# Reading a minibinder interface on a transposase family protein

The binder covers a surface made mostly of loops on its target, a transposase family protein from Limosilactobacillus reuteri. This patch mixes charged, polar and nonpolar side chains with exposed backbone.

Target sequence: MDNDTRTLLNLTDPHLNFPHHWLKYKTIKKVRLAQISCTLSYTPRACPNCGVINRGQILKYGFYQAKHKYGQFRAQPLMLLVKTQRFQCPDCHTTFNATSYLF

Starting design, a helical minibinder of 68 residues: SNRLEEFNRKHAKYKHDPEVQQYAKKRLGLTPEEVVNGDLKELARRAGKSEAEVMEIMMEFFEAADNQ

In silico complex, binder last:
Amino acid sequence: MDNDTRTLLNLTDPHLNFPHHWLKYKTIKKVRLAQISCTLSYTPRACPNCGVINRGQILKYGFYQAKHKYGQFRAQPLMLLVKTQRFQCPDCHTTFNATSYLF
Amino acid sequence: SNRLEEFNRKHAKYKHDPEVQQYAKKRLGLTPEEVVNGDLKELARRAGKSEAEVMEIMMEFFEAADNQ
């Protein structure tokens, strides 16, 4: 995704990464839908479930595929398909997802 | 440097970050709105803790965040 498109769509979270072929169109129930694919990942600073500070013990734990309605693209509904990094906290034995201020 | 001034600078830097808001909610019982809009005195009042306690808890996150 070029910088102008990223700015226009307000996709400003630097933890979002876009693959080379990030845009596709699908028709669902006779409605044409724009889909943008990206990955949301970062190193968490703390566990949101127990509050422990991450000192290297919080591990990546697969991905969760999230879908977010994100306005329109060329007058068509836009869906973000966000491959969201999951994490495991060894201190409280729970899992949690990466988050973004955009959605 | 003044410890309160350091807190205020770090708070201004991080208060909109979802991670600090989640941390403050978990450790202090503060809402995101309280974290964004409050100074140290208001945060302590809302958390039911001393200013020193709130500063210590929040500075632990801020210092770890700065070192990443």

Every structure and outcome here is a computed view of the interface, not a laboratory measurement. Residues belong to the binder unless marked as the target's.

## Step 1: E19I

Q: E19, in helix 2, lies against target R45, forming a salt bridge with its side chain and a hydrogen bond to its backbone. Might the E19I variant be expected to bind more poorly?

A: Yes, poorer binding is expected, and the starting design stays. The variant has no reliable placement on the target, probably because isoleucine can make neither polar interaction.

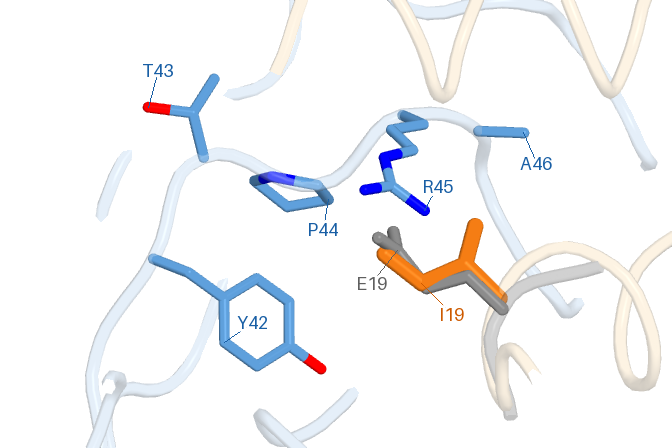
E19I laid onto the earlier pose, with the old side chain gray, the new one orange and target Y42 through A46 blue. The close-ups each come from a single predicted structure, whose polar contacts are dashed; some don't hold up in repeat predictions, and the text doesn't count them.

## Step 2: F61P

Q: F61, in helix 5, rests against target R45, A46 and I53. True or false: F61P weakens predicted binding.

A: True, and it is dropped. No dependable complex emerges. Proline removes the aromatic ring and may also distort the helix here.

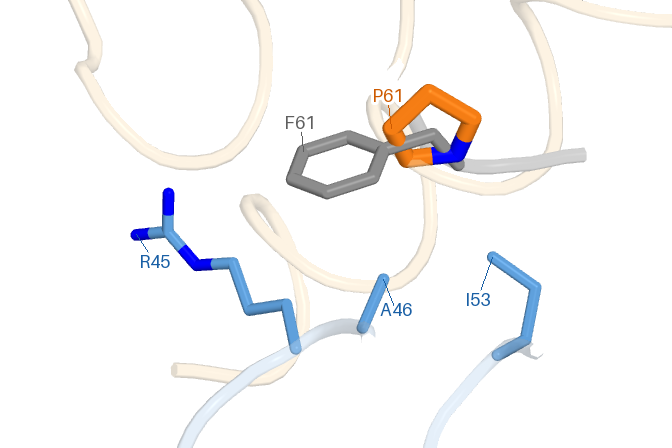
F61P laid onto the earlier pose, beside target R45, A46 and I53.

## Step 3: Q22E

Q: Q22, in helix 2, touches target P48. Does Q22E disrupt the modelled association?

A: Yes, association is predicted to suffer, so Q22 stays. The binder's position becomes uncertain. Glutamate is close to glutamine in shape, which points to the added charge or the lost hydrogen bond donor as the cause.

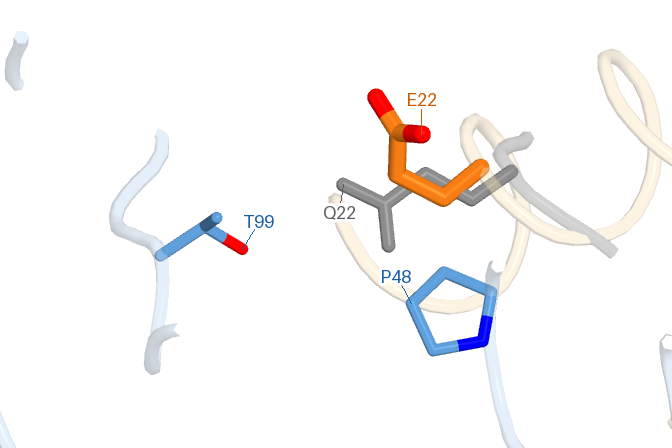
Q22E with target P48 and T99.

## Step 4: E19L

Q: E19L puts leucine in place of the glutamate that holds target R45 by side chain and backbone. Does it weaken predicted binding?

A: Yes, it does, and E19 remains. No trustworthy pose is found. Leucine suits a helix better than isoleucine does, so the shared problem is more likely the missing carboxylate.

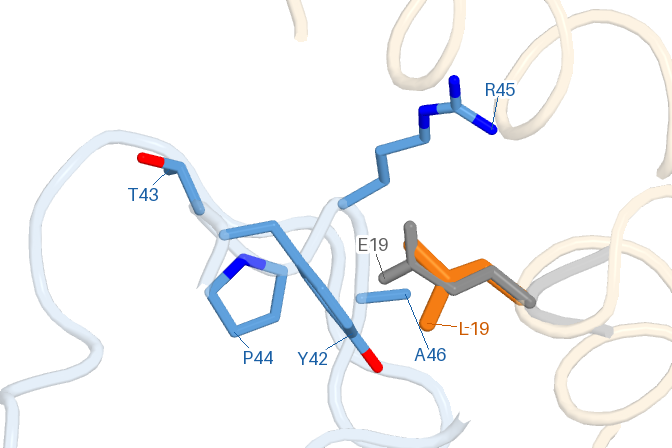
E19L overlaid on the earlier pose, near target Y42 through A46.

## Step 5: F61L

Q: F61L replaces the ring touching target R45, A46 and I53 with a smaller nonpolar group. Might this variant be expected to bind more poorly?

A: Yes, it should bind less well, and the starting design is still the best design so far. The docking is unresolved. Hydrophobic character alone seems insufficient here, and the ring's size or flat face may matter.

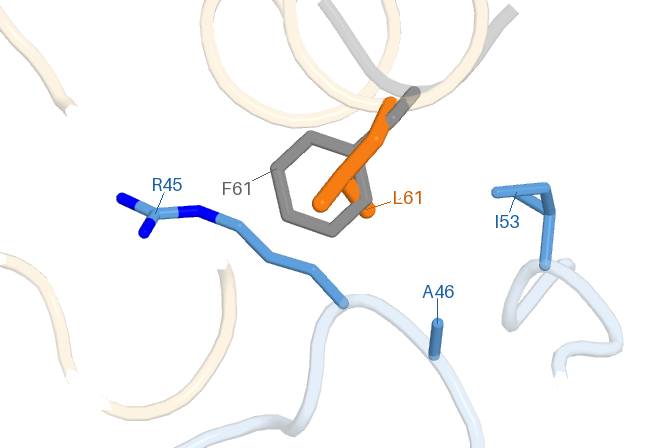
F61L with target R45, A46 and I53.

## Step 6: Q68Y

Q: Q68, in the loop that ends the binder, leans on target R45. True or false: Q68Y makes a weaker binder in the prediction.

A: True, and it is set aside. The variant cannot be placed reliably. A bulky ring may fit beside the arginine less easily than a slender, flexible amide.

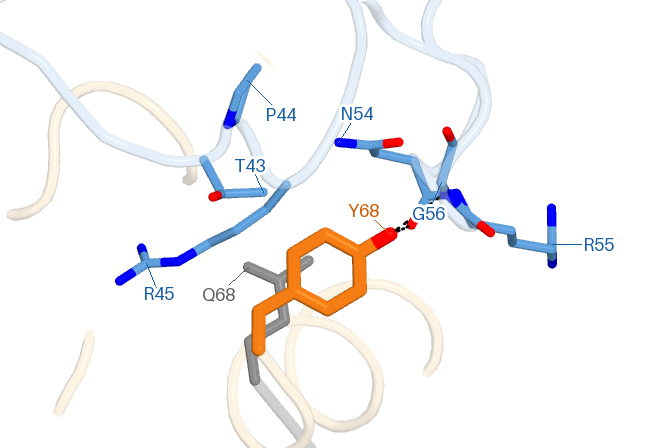
Q68Y near target T43, R45 and R55.

## Step 7: K26L

Q: K26, in helix 2, touches target N49 and C50 and hydrogen bonds to the backbone of target N49. Does K26L disrupt the modelled association?

A: No, predicted association is greatly promoted, and K26L is carried forward. L26 gives up the hydrogen bond but contacts target P48 as well as N49 and C50, while binder Q22 gains a hydrogen bond to the backbone of target P48. A compact nonpolar side chain probably suits this proline and cysteine surface better than a charged one.

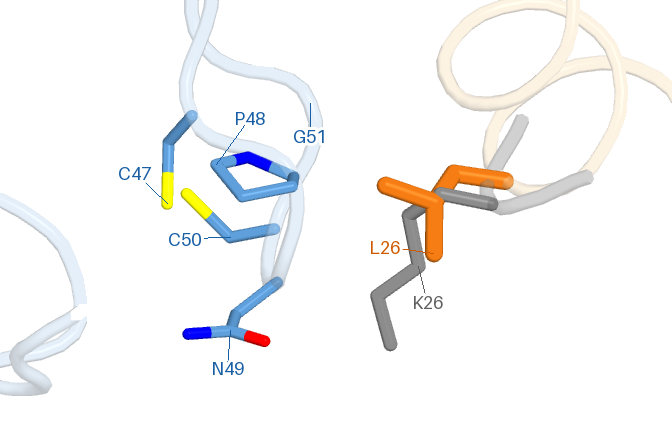
K26L beside target C47 through G51.

## Step 8: E19P

Q: In the K26L design, E19 retains its salt bridge and backbone hydrogen bond with target R45. Does E19P weaken predicted binding?

A: Yes, severely, and it is discarded. No convincing pose remains. Proline cannot replace either interaction and may also alter the start of helix 2.

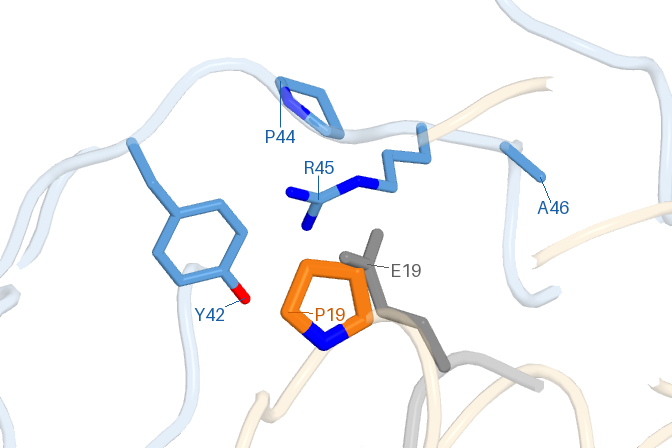
E19P with target Y42, P44, R45 and A46.

## Step 9: F61Y

Q: F61Y adds a hydroxyl to the ring that meets target R45, A46 and I53. Might poorer binding be expected?

A: Yes, much poorer binding is expected, so F61 stays. The arrangement of the complex is uncertain. The hydroxyl may crowd its neighbours or become buried without a hydrogen bond partner.

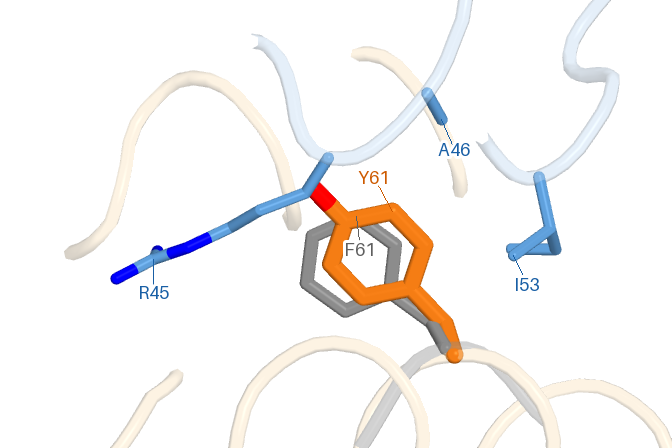
F61Y laid onto the earlier pose, beside target R45, A46 and I53.

## Step 10: E19I

Q: E19I again removes the glutamate paired with target R45, now with L26 present. True or false: the design is predicted to become a weaker binder.

A: True, by a wide margin, and E19 is kept. Once more there is no reliable placement, suggesting that L26 cannot compensate for losing the polar hold on the arginine.

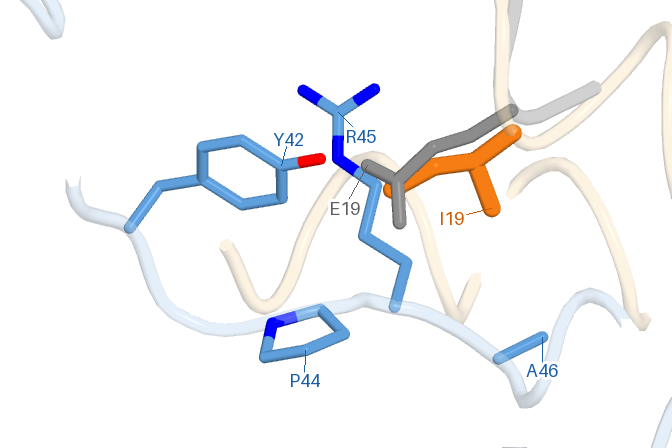
E19I overlaid on the earlier pose, near target Y42, P44, R45 and A46.

## Step 11: Q68M

Q: Q68M exchanges the terminal glutamine, which touches target R45, for a flexible nonpolar residue. Does it disrupt the modelled association?

A: Yes, predicted association is badly disrupted, and Q68 remains. The binder finds no clear position. Since both tyrosine and methionine fare worse, the amide's hydrogen bonding may matter more than size alone.

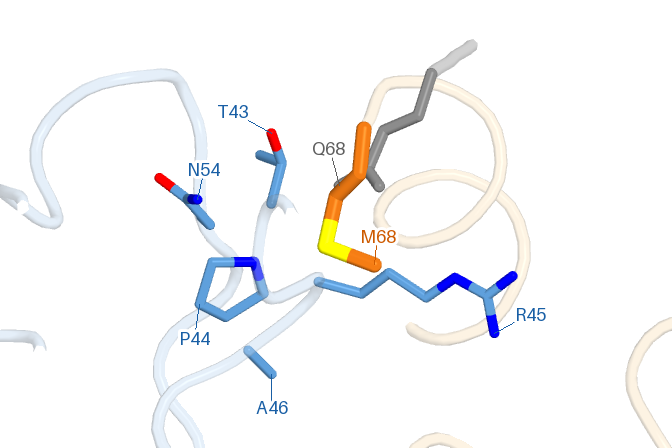
Q68M laid onto the earlier pose, near target T43, R45 and N54.

## Step 12: V20L

Q: V20, in helix 2, makes no consistent contact with the target. Does V20L weaken predicted binding?

A: No, it strengthens predicted binding, and V20L+K26L becomes the best design so far. L20 also lacks a lasting target contact, and F61 loses touch with target A46, so the contacts do not explain the gain. Leucine's greater preference for helices might steady the segment carrying E19.

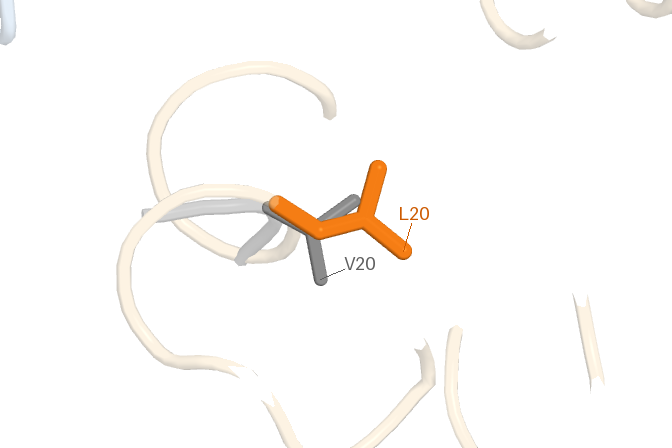
V20L, with no target residue close enough to be drawn.

## Step 13: A65V

Q: A65, in helix 5, sits against target R45. Might the A65V variant be expected to bind more poorly?

A: Yes, it should bind far more poorly, and A65 stays. V65 still touches target R45 and binder A64 reaches target I53, but Q68 loses a contact with target T43. The branched side chain may be too wide for this spot, shifting the end of the binder.

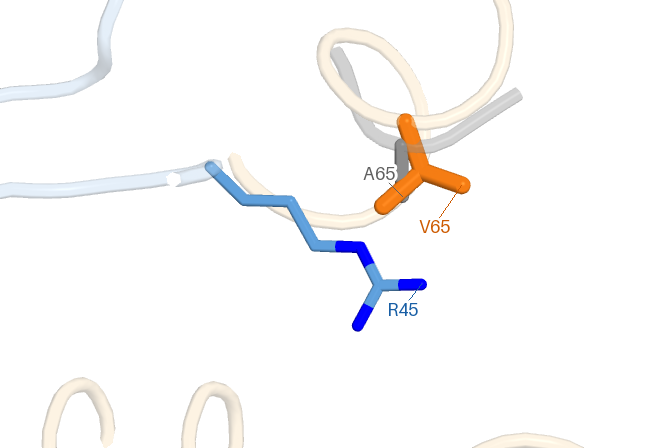
A65V beside target R45.

## Step 14: E60P

Q: E60, in helix 5, touches target I53 and forms a salt bridge with target R55. True or false: E60P weakens predicted binding.

A: False, the design is predicted to bind far more strongly, and E60P is carried forward. P60 keeps the contact with target I53 without the salt bridge. Elsewhere, P18 now meets target T99, S100 and Y101. Q22 loses its hydrogen bond to target P48, Y23 leaves target I53, and L26 leaves target N49. These distant changes suggest that the binder settles differently, with the new patch outweighing the losses.

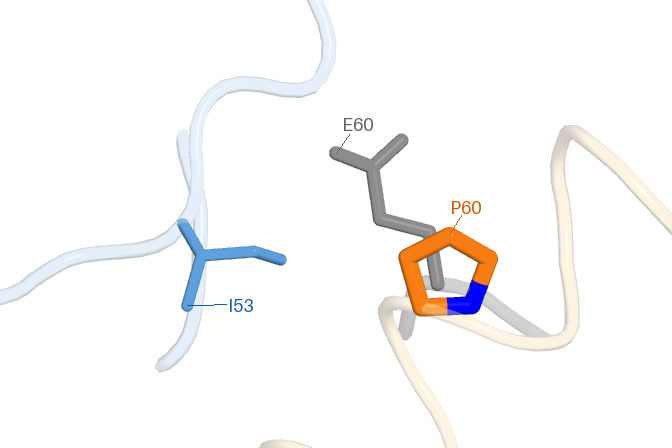
E60P beside target I53, with the old binder laid onto the new pose.

## Step 15: Y23L

Q: Y23, in helix 2, now lies across target A46, P48 and G51. Does Y23L disrupt the modelled association?

A: Yes, a large loss is predicted, and Y23 is retained. L23 reaches only target G51. Q22 regains its hydrogen bond to target P48 and L26 picks up target N49 and C50, but P18 loses target T99, S100 and Y101. The broad ring probably supports the orientation that brings P18 to that loop.

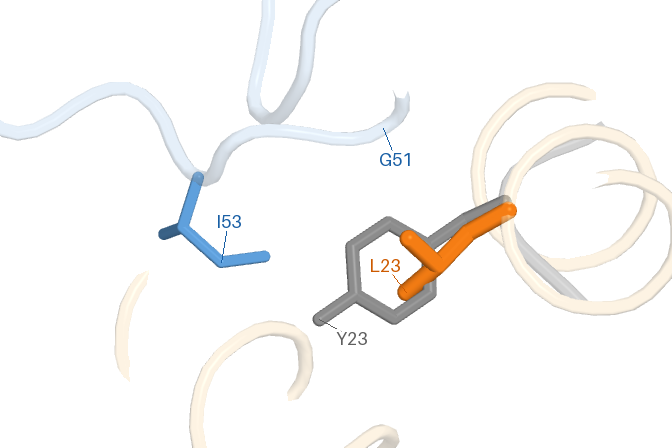
Y23L near target G51 and I53, with the old binder laid onto the new pose.

## Step 16: E19L

Q: E19 now touches target Y42 while keeping its salt bridge and backbone hydrogen bond with target R45. Does E19L weaken predicted binding in this setting?

A: Yes, sharply, and it is dropped. No credible pose results. Even with the rearranged interface, nonpolar contact apparently cannot stand in for the carboxylate.

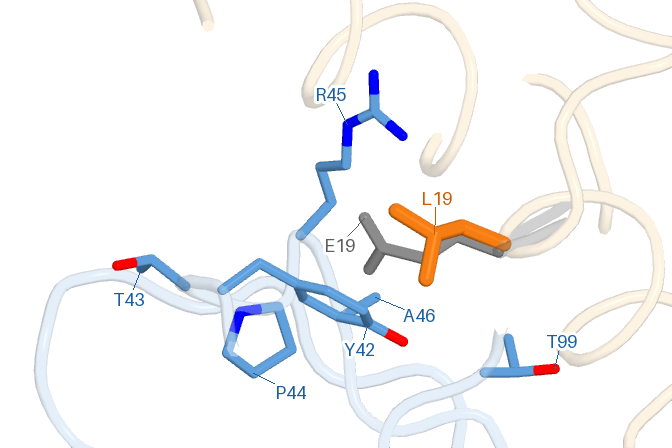
E19L overlaid on the earlier pose, near target Y42, R45 and T99.

## Step 17: D17S

Q: D17, in the loop before helix 2, also forms a salt bridge with target R45. Might the D17S variant be expected to bind more poorly?

A: Yes, poorer binding is expected, so D17 stays. S17 has no persistent target contact, though E19 gains one with target P44. The lost charge pairing is the likely cost. The setback is smaller than those at E19 in this design, suggesting a supporting role for D17.

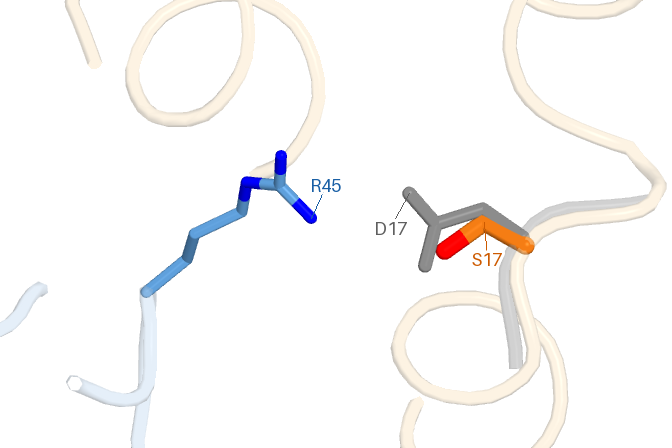
D17S beside target R45.

## Step 18: E19T

Q: E19T puts a small polar residue where glutamate touches target Y42 and bonds with target R45. True or false: predicted binding becomes weaker.

A: True, it is predicted to be much weaker, and E19 remains. The variant has no well-defined position on the target. Polarity alone seems inadequate, as threonine lacks both the reach and the charge of glutamate.

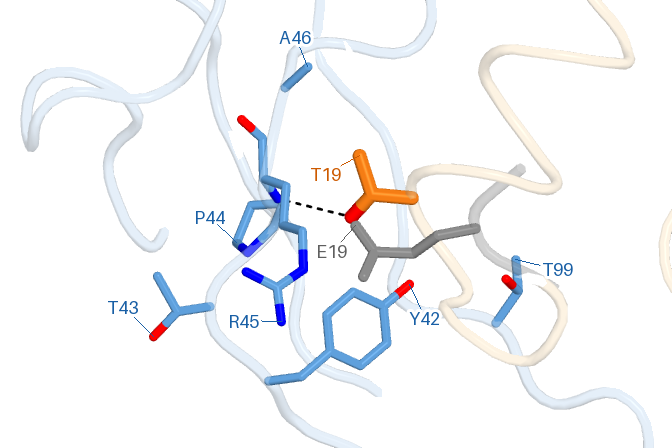
E19T near target Y42, R45 and T99.

## Step 19: P18D

Q: P18, at the start of helix 2, rests on target T99, S100 and Y101. Does P18D disrupt the modelled association?

A: Yes, predicted association falls steeply, and P18 is kept. D18 only grazes target Y101. E19 loses target Y42, and Q22 loses both its contact with target P48 and a hydrogen bond to the backbone of target N97. Y23, L26 and F61 gain contacts with target I53, C50 and A46, respectively. Proline's rigid, nonpolar ring probably fits this loop better than a carboxylate that favors water.

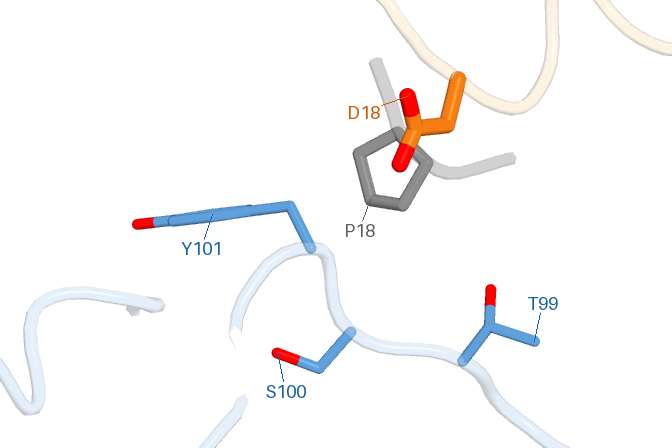
P18D with target T99, S100 and Y101.

## The resulting design: V20L+K26L+E60P

The best design overall carries V20L+K26L+E60P. It is predicted to bind far better than the starting design, and its interface is modelled with confidence.

Final sequence: SNRLEEFNRKHAKYKHDPELQQYAKLRLGLTPEEVVNGDLKELARRAGKSEAEVMEIMMPFFEAADNQ

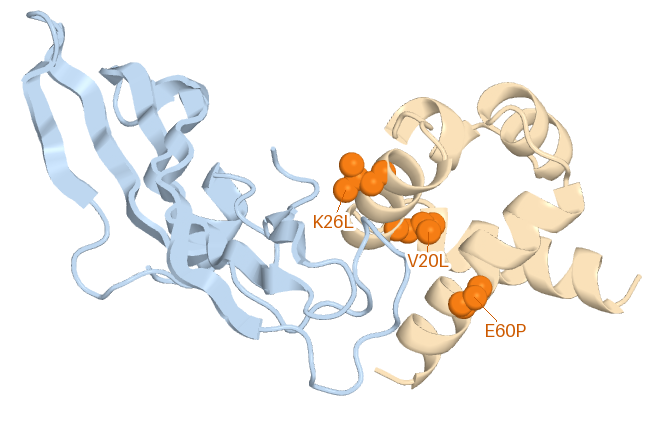
The whole final complex, with the target pale blue, the binder pale orange and the side chains of V20L+K26L+E60P as orange spheres.

## What this target wants from a binder

The predictions favor a binder that surrounds target R45. Glutamate at binder position 19 pairs with its charge and bonds to its backbone, while aspartate at 17 adds a salt bridge. Phenylalanine at 61 lies against the arginine, and glutamine at 68 hydrogen bonds to it and to the backbone of target T43. Nearby, a small alanine is preferred to valine at 65.

Around that polar centre, the predictions favor close-fitting, uncharged side chains: leucine at 26 and tyrosine at 23 on target P48, proline at 60 on target I53, and proline at 18 on target T99 through Y101. Glutamine at 22 spans target P48, N97 and T99. Leucine at 20 helps without a steady contact of its own. Binder R27 and A64 also join the final interface, but neither is tested by substitution.

The predictions argue against nonpolar or short neutral residues at 19, losing the charge at 17, adding acids at 18 or 22, and trading the amide at 68 for tyrosine or methionine. They also disfavor shrinking the rings at 23 and 61, or adding a hydroxyl at 61. Proline has to be judged site by site, since it is favored at 18 and 60 but disfavored next door at 19 and 61.